# Binding a helical face of an LprI family protein

This site poses a problem of mixed chemistry: aromatic rings lie among lysines, arginines and acidic side chains, so a binder has to cover nonpolar surface while leaving charged groups with partners or water. The target is a lysozyme inhibitor LprI family protein from Bacillaceae, or possibly one domain of it. Every structure and binding outcome here comes from computation, with nothing measured by experiment.

Target sequence: MKEKYVKKINETKSEVEKLEATDSSTYALKKVEDDRWEIWDKLLNEIYGALKEQLSAEEMDQLKEEQRNWIKNRDERALEASLKYKGGTQEHLEYSAVSANITEERCYELVEDYMK

Starting binder, an 83-residue minibinder: SFEDLSPKEKARVMELLDILMSQLIIVKVYKSYEPYGLGSPDQIKRINNAIAILLRAIESYDIPFEERVVERMKKVIEILESQ

Backbone model:
Amino acid sequence: MKEKYVKKINETKSEVEKLEATDSSTYALKKVEDDRWEIWDKLLNEIYGALKEQLSAEEMDQLKEEQRNWIKNRDERALEASLKYKGGTQEHLEYSAVSANITEERCYELVEDYMK
Amino acid sequence: SFEDLSPKEKARVMELLDILMSQLIIVKVYKSYEPYGLGSPDQIKRINNAIAILLRAIESYDIPFEERVVERMKKVIEILESQ
């Protein structure tokens, strides 16, 4: 299972690196970061679902509590980073970029720490 | 349709969509909470209703853009901001 998801993470990283803005507008730039965040979130949910099938009920209860704490922390960190640009066009960009980066990192952490 | 719009009108549409995308961060956050049992059912339902209203506004491009789309976008914003 671990080897499969290490491969999926690498494939997902290649996929997100191919994302390109359709033009230079603020909308197109924000869409790239929103898409990157969504792609990593989708993979994170897939990894979490795979762990549900592998881990004991007790291990999953602990992981669920870890994920509840982690995701609130992700949002706090993304908000904090975005506030450097409060009232500007970059506020959304920074929020989405930081959220995507943190979600990508969590995908690696779950696979490394929990998959066998 | 959007393709029939002048360059100035197209820029206005893109600006309004940009503003609306900024309001959708809260929607994305609450949707990402779902696998972990976070968020209230009422809040999730309000988010889904806001998305549906936005999609209907986009489909209404055949009507004068500022009147109908702006109204629908404002309604989405009101739903997202309600307490």
């Amino acid at each position: 299972m671990k080897e499969k998801y290490v491969k999926k993470i690498n494939e997902t990283k290649s996929e997100v690196e191919k994302l390109e803005a359709t033009d230079s507008s603020t909308y197109a730039l924000k869409k790239v970061e929103d898409d990157r965040w969504e792609i990593w979130d989708k993979l994170l949910n897939e990894i979490y679902g795979a762990l549900k099938e592998q881990l004991s009920a007790e291990e999953m209860d602990q992981l669920k509590e870890e994920q509840r704490n982690w995701i609130k922390n992700r949002d706090e960190r993304a908000l904090e980073a975005s506030l450097k640009y409060k009232g500007g066009t970059q506020e959304h960009l920074e929020y989405s970029a930081v959220s995507a980066n943190i979600t990508e990192e969590r995908c690696y952490e779950l696979v490394e720490d929990y998959m066998k | 349709s959007f393709e029939d719009l002048s360059p100035k009108e197209k820029a206005r549409v893109m600006e309004l969509l940009d503003i609306l995308m900024s309001q959708l961060i809260i929607v994305k956050v609450y949707k990402s909470y779902e696998p972990y049992g976070l968020g209230s059912p009422d809040q999730i339902k309000r988010i889904n209703n806001a998305i549906a209203i936005l999609l209907r506004a986009i489909e209404s491009y055949d009507i004068p853009f500022e009147e109908r789309v702006v109204e629908r976008m404002k309604k989405v914003i009101e739903i997202l901001e309600s307490q």

The binder meets the target mainly through its first helix and the loop that follows. Each mutant is made from, and compared with, the best design so far, called the baseline.

## The end of helix 1 and the adjoining loop

With histidine in place of Tyr36 on the binder, predicted affinity falls far below the baseline. In the loop, the tyrosine lies against target Tyr48, Gln67 and Ile71 and hydrogen-bonds to Gln67, while its backbone bonds to Arg68. The mutant yields no reliable binding model, perhaps because the smaller, more polar ring cannot fill this space.

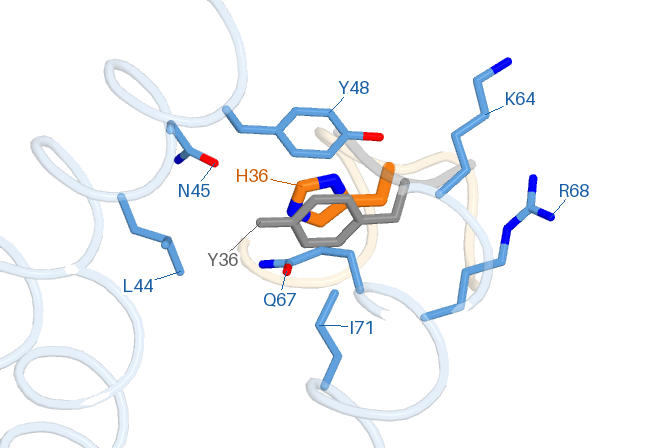
Histidine in place of binder Tyr36 near target Tyr48, Gln67 and Ile71, with the old side chain gray, the new one orange and target residues blue. Throughout, dashed lines are the polar contacts of just the one model drawn; the text follows the consensus of the predictions, so the two can differ.

Threonine in place of Ser32, together with lysine in place of Tyr36, is flagged for a large predicted affinity loss. The serine, on helix 1, hydrogen-bonds to target Arg74. Threonine keeps a hydroxyl, whereas lysine trades a ring for a flexible, charged chain. The mutant's placement is uncertain, and the two effects cannot be separated.

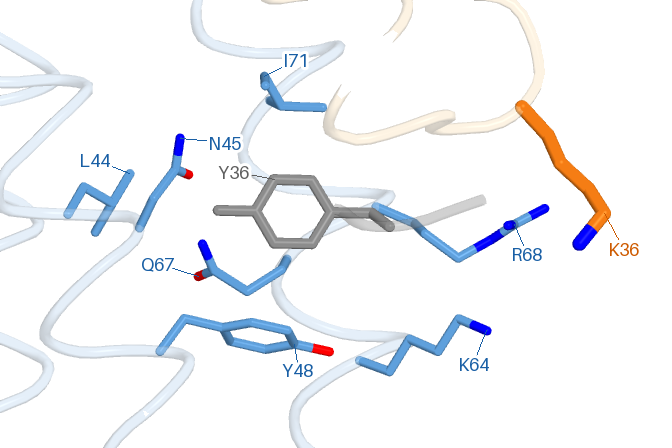
Lysine in place of Tyr36, laid onto the baseline pose near target Tyr48, Gln67 and Arg68.

Scoring of alanine in place of Ser32 puts its predicted affinity below the baseline. Alanine lacks the hydroxyl that bonds to target Arg74, a plausible cause, although the mutant cannot be positioned with confidence.

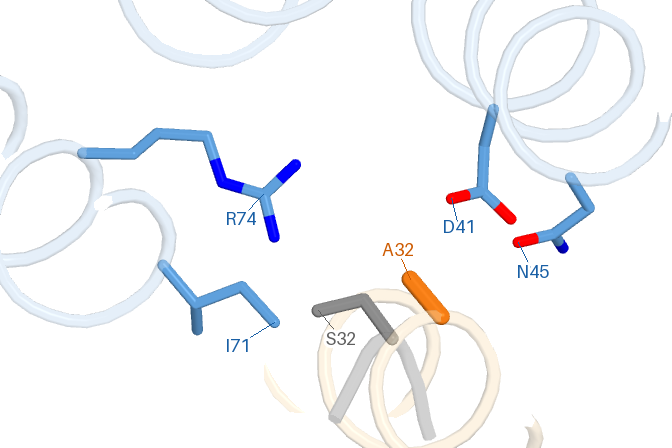
Alanine in place of Ser32, near target Asp41 and Arg74.

## The middle of helix 1 and outlying positions

Should the binder carry threonine in place of Ile25, its affinity is expected to rise. Isoleucine rests on target His92 and Tyr95; threonine keeps the Tyr95 contact and adds a hydrogen bond to Lys30. Binder Asp18 gains hydrogen bonds to target His92, while binder Met21 loses its backbone bond there and reaches Thr89. In this setting, a hydroxyl seems to suit the polar neighbors. The mutant becomes the baseline.

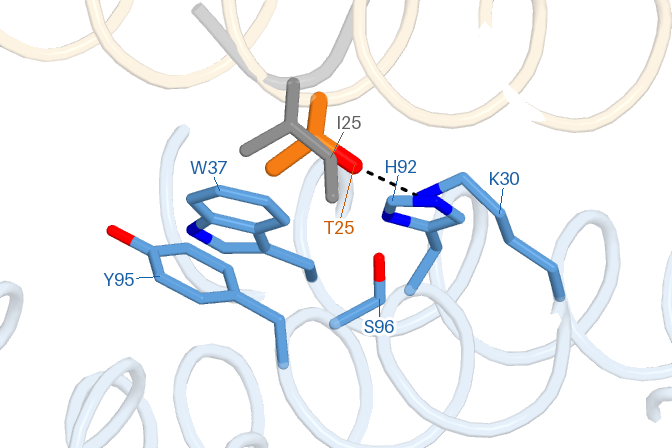
Threonine in place of Ile25, among target Lys30, His92 and Tyr95.

A mutant with isoleucine in place of both Thr25 and Gln43 has sharply decreased predicted affinity. Position 25 returns to target His92 and Tyr95, and its Lys30 bond goes, as do the bonds from binder Asp18 to His92. Undoing the previous gain probably explains part of the drop. Position 43, on helix 2, makes no lasting target contact with either side chain, so its share is unclear.

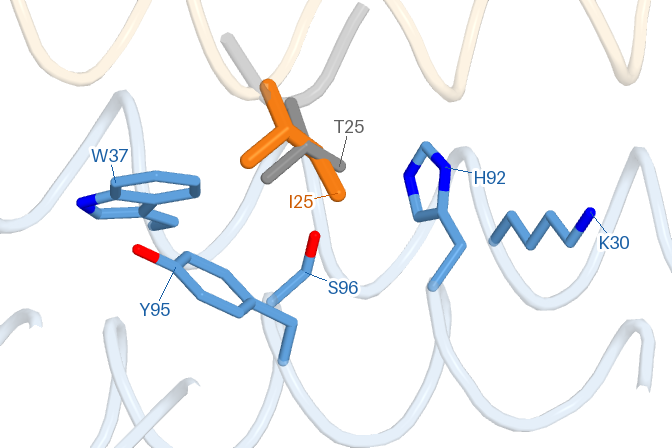
Isoleucine in place of Thr25, near target Lys30, His92 and Tyr95.

Glutamate in place of Ile19 is flagged for a predicted loss of affinity. Neither side chain steadily touches the target, though neighboring Asp18 loses its backbone bond to target His92. Direct contacts do not explain this result.

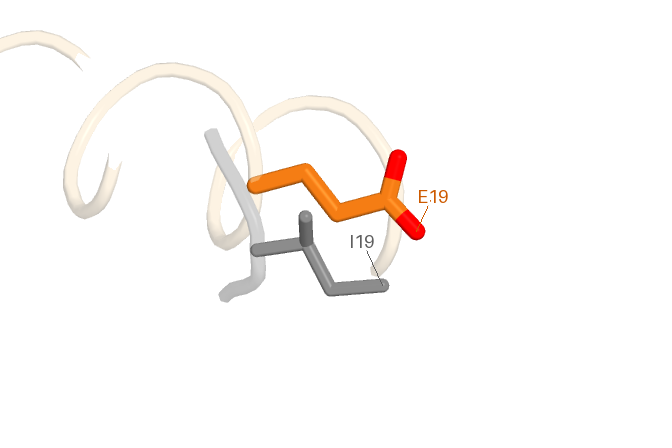
Glutamate in place of Ile19, with no target residue close enough to draw.

Scoring of lysine in place of Leu17, with glutamate in place of Pro64, puts modelled affinity far above the baseline. Leucine has no steady partner, but lysine lies against target Tyr27, whose ring can accommodate a long, positively charged side chain. Binder Asp18 leaves target His92 for a hydrogen bond to Thr26 and a salt bridge to Lys30. Position 64, on helix 3, stays out of contact. Neither mutation can be credited alone, and both pass into the new baseline.

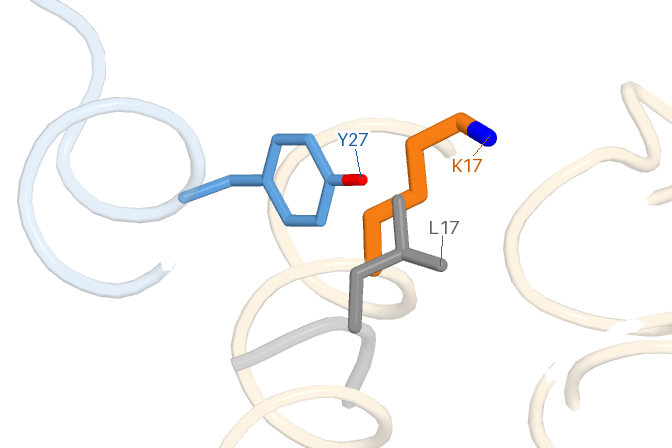
Lysine in place of Leu17 beside target Tyr27, with the old binder laid onto the new pose.

## Along helix 1 and into the loop

Should the binder carry phenylalanine in place of Ser32 and isoleucine in place of Tyr36, its affinity is predicted to fall steeply. The serine now touches target Trp37 as well as bonding to Arg74. The pair removes both hydroxyls, adding bulk at 32 and taking away the ring at 36. Either change could be responsible, and no dependable pose emerges.

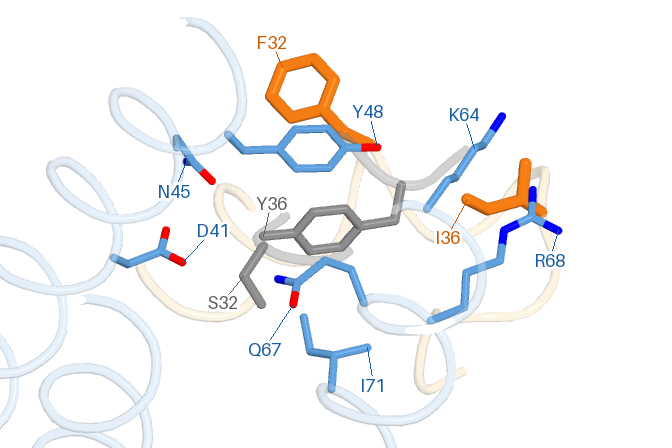
Phenylalanine in place of Ser32 and isoleucine in place of Tyr36, laid onto the baseline pose near target Asp41, Tyr48 and Ile71.

With glutamine in place of Val29, predicted affinity roughly matches the baseline. Valine only grazes target Trp37, Arg74, Asp75 and Tyr95. Glutamine packs against the two rings and hydrogen-bonds to Arg74 and Ser99, but the cost of taking its amide out of water may offset those gains. Valine stays.

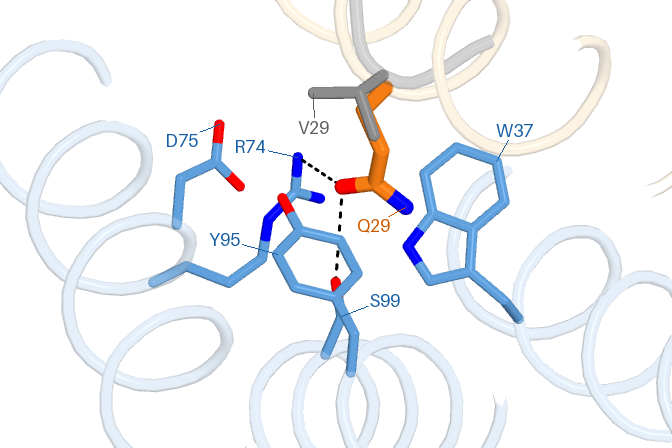
Glutamine in place of Val29, among target Trp37, Arg74, Tyr95 and Ser99.

Glutamate in place of Lys17 is flagged for a large computed affinity loss. The contact with target Tyr27 disappears, the binder shifts, and its Asp18 loses target Thr26 and Lys30. A shorter, negative side chain is probably a poor partner for the ring.

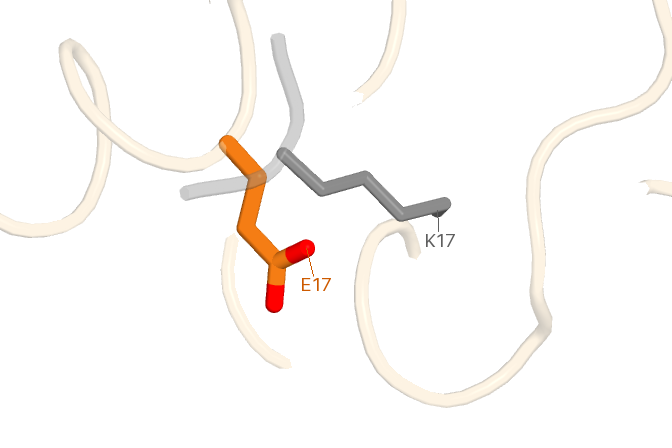
Glutamate in place of Lys17, with the old binder laid onto the new pose and no target residue close enough to draw.

Scoring of isoleucine in place of Val29 leaves predicted affinity far below the baseline. The binder moves, setting the isoleucine against target Trp37, Glu38 and Asp41, and binder Asp18 again loses Thr26 and Lys30. Extra bulk on a stiff, branched side chain may not fit the original arrangement.

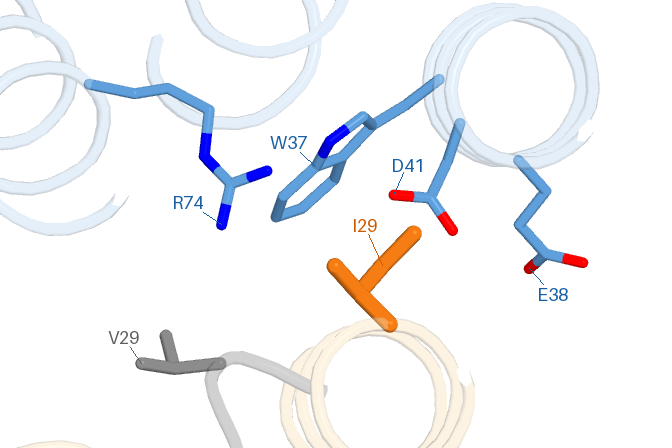
Isoleucine in place of Val29 near target Trp37, Glu38 and Asp41, with the old binder laid onto the new pose.

Should the binder carry aspartate in place of Gly37, its affinity is expected to drop sharply. This loop glycine hydrogen-bonds to target Arg68 through its backbone. Although an acid might seem suited to the nearby positive charges, no trustworthy complex is modelled. The loop may need a backbone shape that only glycine adopts easily.

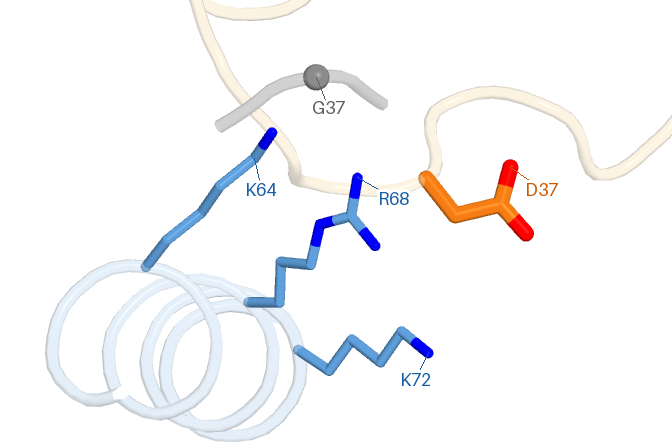
Aspartate in place of Gly37, laid onto the baseline pose near target Lys64, Arg68 and Lys72.

With leucine in place of Val29, predicted affinity decreases relative to the baseline. Leucine makes fuller contact with target Trp37 and Tyr95, while binder Met21 loses touch with Asp34. Added bulk seems to be a burden here unless, as with glutamine, hydrogen bonds compensate.

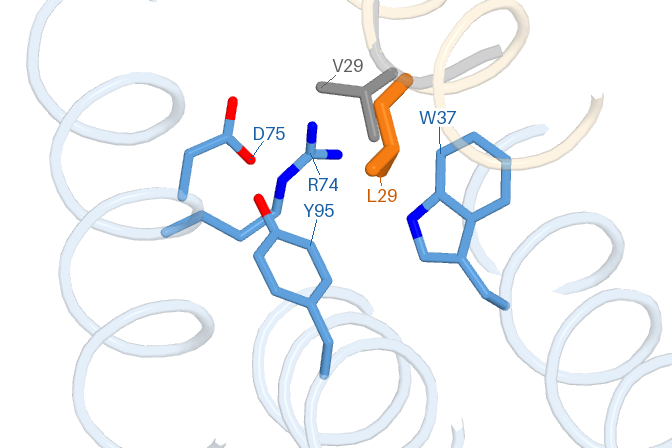
Leucine in place of Val29, between target Trp37 and Tyr95.

## The face toward target Tyr27, Lys30 and His92

Isoleucine in place of Thr25 is flagged for a predicted affinity gain. In the current baseline, threonine hydrogen-bonds to target Asp34 and His92. Isoleucine gives up those bonds but packs against Lys30, Asp34, His92 and Ser96, and binder Ser22 also settles onto His92. The earlier preference for threonine is reversed, presumably because the mutations at 17 and 64 have altered this position's surroundings. This mutant becomes the baseline.

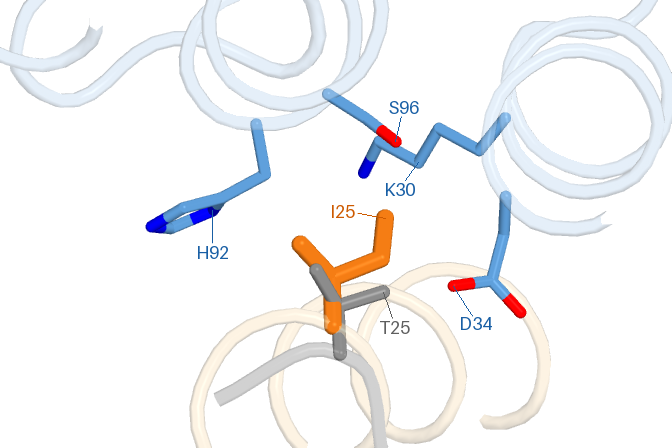
Isoleucine in place of Thr25, among target Lys30, Asp34, His92 and Ser96.

Scoring of glutamine in place of Met21, with valine in place of Ile26, puts expected affinity far below the baseline. Methionine spans target Tyr27, Lys30, Lys31 and Asp34, whereas glutamine holds no stable contact. The binder shifts, carrying position 26 from target His92 to Trp37. Lost nonpolar packing is a likely cause, but neither mutation is tested alone.

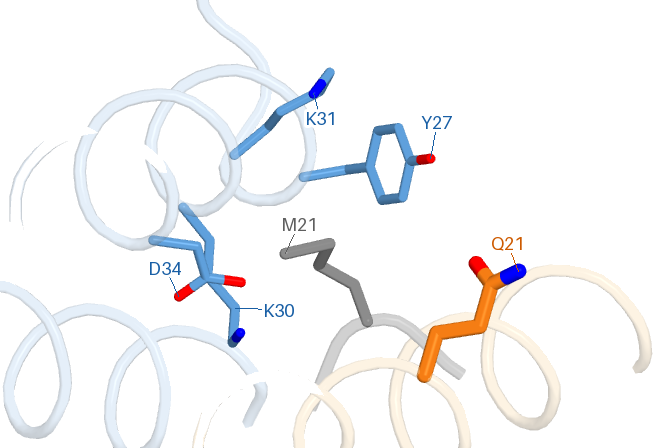
Glutamine in place of Met21, near target Tyr27, Lys30, Lys31 and Asp34.

Should the binder carry histidine in place of Lys17 and arginine in place of Ser22, its predicted affinity falls a long way. Histidine only brushes target Tyr27. Arginine forms a salt bridge with target Glu91 but gives up the serine's hydrogen bonds to Lys30 and His92. The new bridge apparently cannot make up for the losses, whichever mutation matters more.

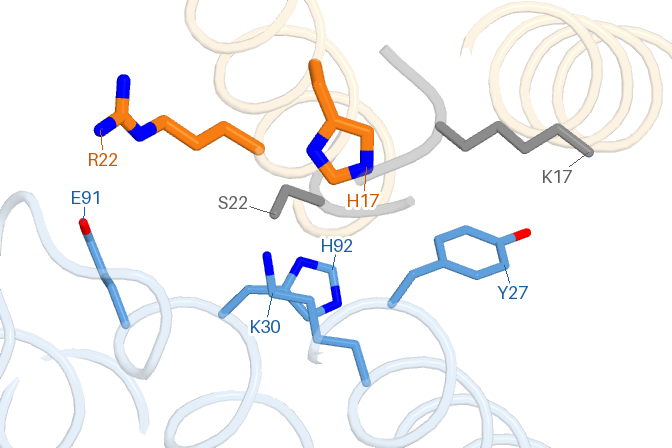
Histidine in place of Lys17 and arginine in place of Ser22, near target Tyr27, Lys30, Glu91 and His92.

## The whole interface

The best design carries lysine in place of Leu17 and glutamate in place of Pro64, with the original Ile25 restored. Its interface is modelled with confidence, and its predicted affinity is far above that of the starting binder.

Final sequence: SFEDLSPKEKARVMELKDILMSQLIIVKVYKSYEPYGLGSPDQIKRINNAIAILLRAIESYDIEFEERVVERMKKVIEILESQ

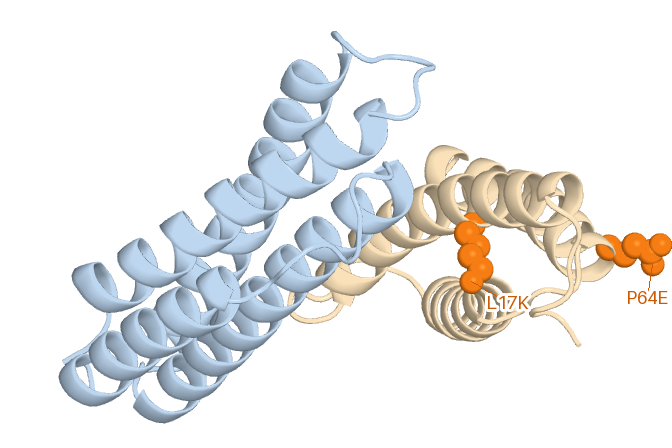
The final complex, with the target pale blue, the binder pale orange and side chains that differ from the start shown as orange spheres.

The predictions favor a binder held at both ends of this helical face. At one end, they favor lysine at 17 against target Tyr27, in a design where Asp18 pairs with target Lys30, Met21 supplies a long nonpolar side chain and the small, polar Ser22 bonds to Lys30 and His92. At the other, they favor a hydroxyl at 32 for target Arg74, tyrosine at 36 against Tyr48, Gln67 and Ile71, and glycine at 37 beside Arg68. Binder Lys28 and Tyr33, never varied, add salt bridges to target Asp34 and Glu38 and a hydrogen bond to Asp75, respectively.

In the middle, the preference at 25 depends on context, with isoleucine favored once Lys17 and Glu64 are present, and position 29 accepts valine or glutamine. The predictions argue against larger hydrophobic side chains at 29, acids at 17, 19 or 37, and giving up the tyrosine at 36.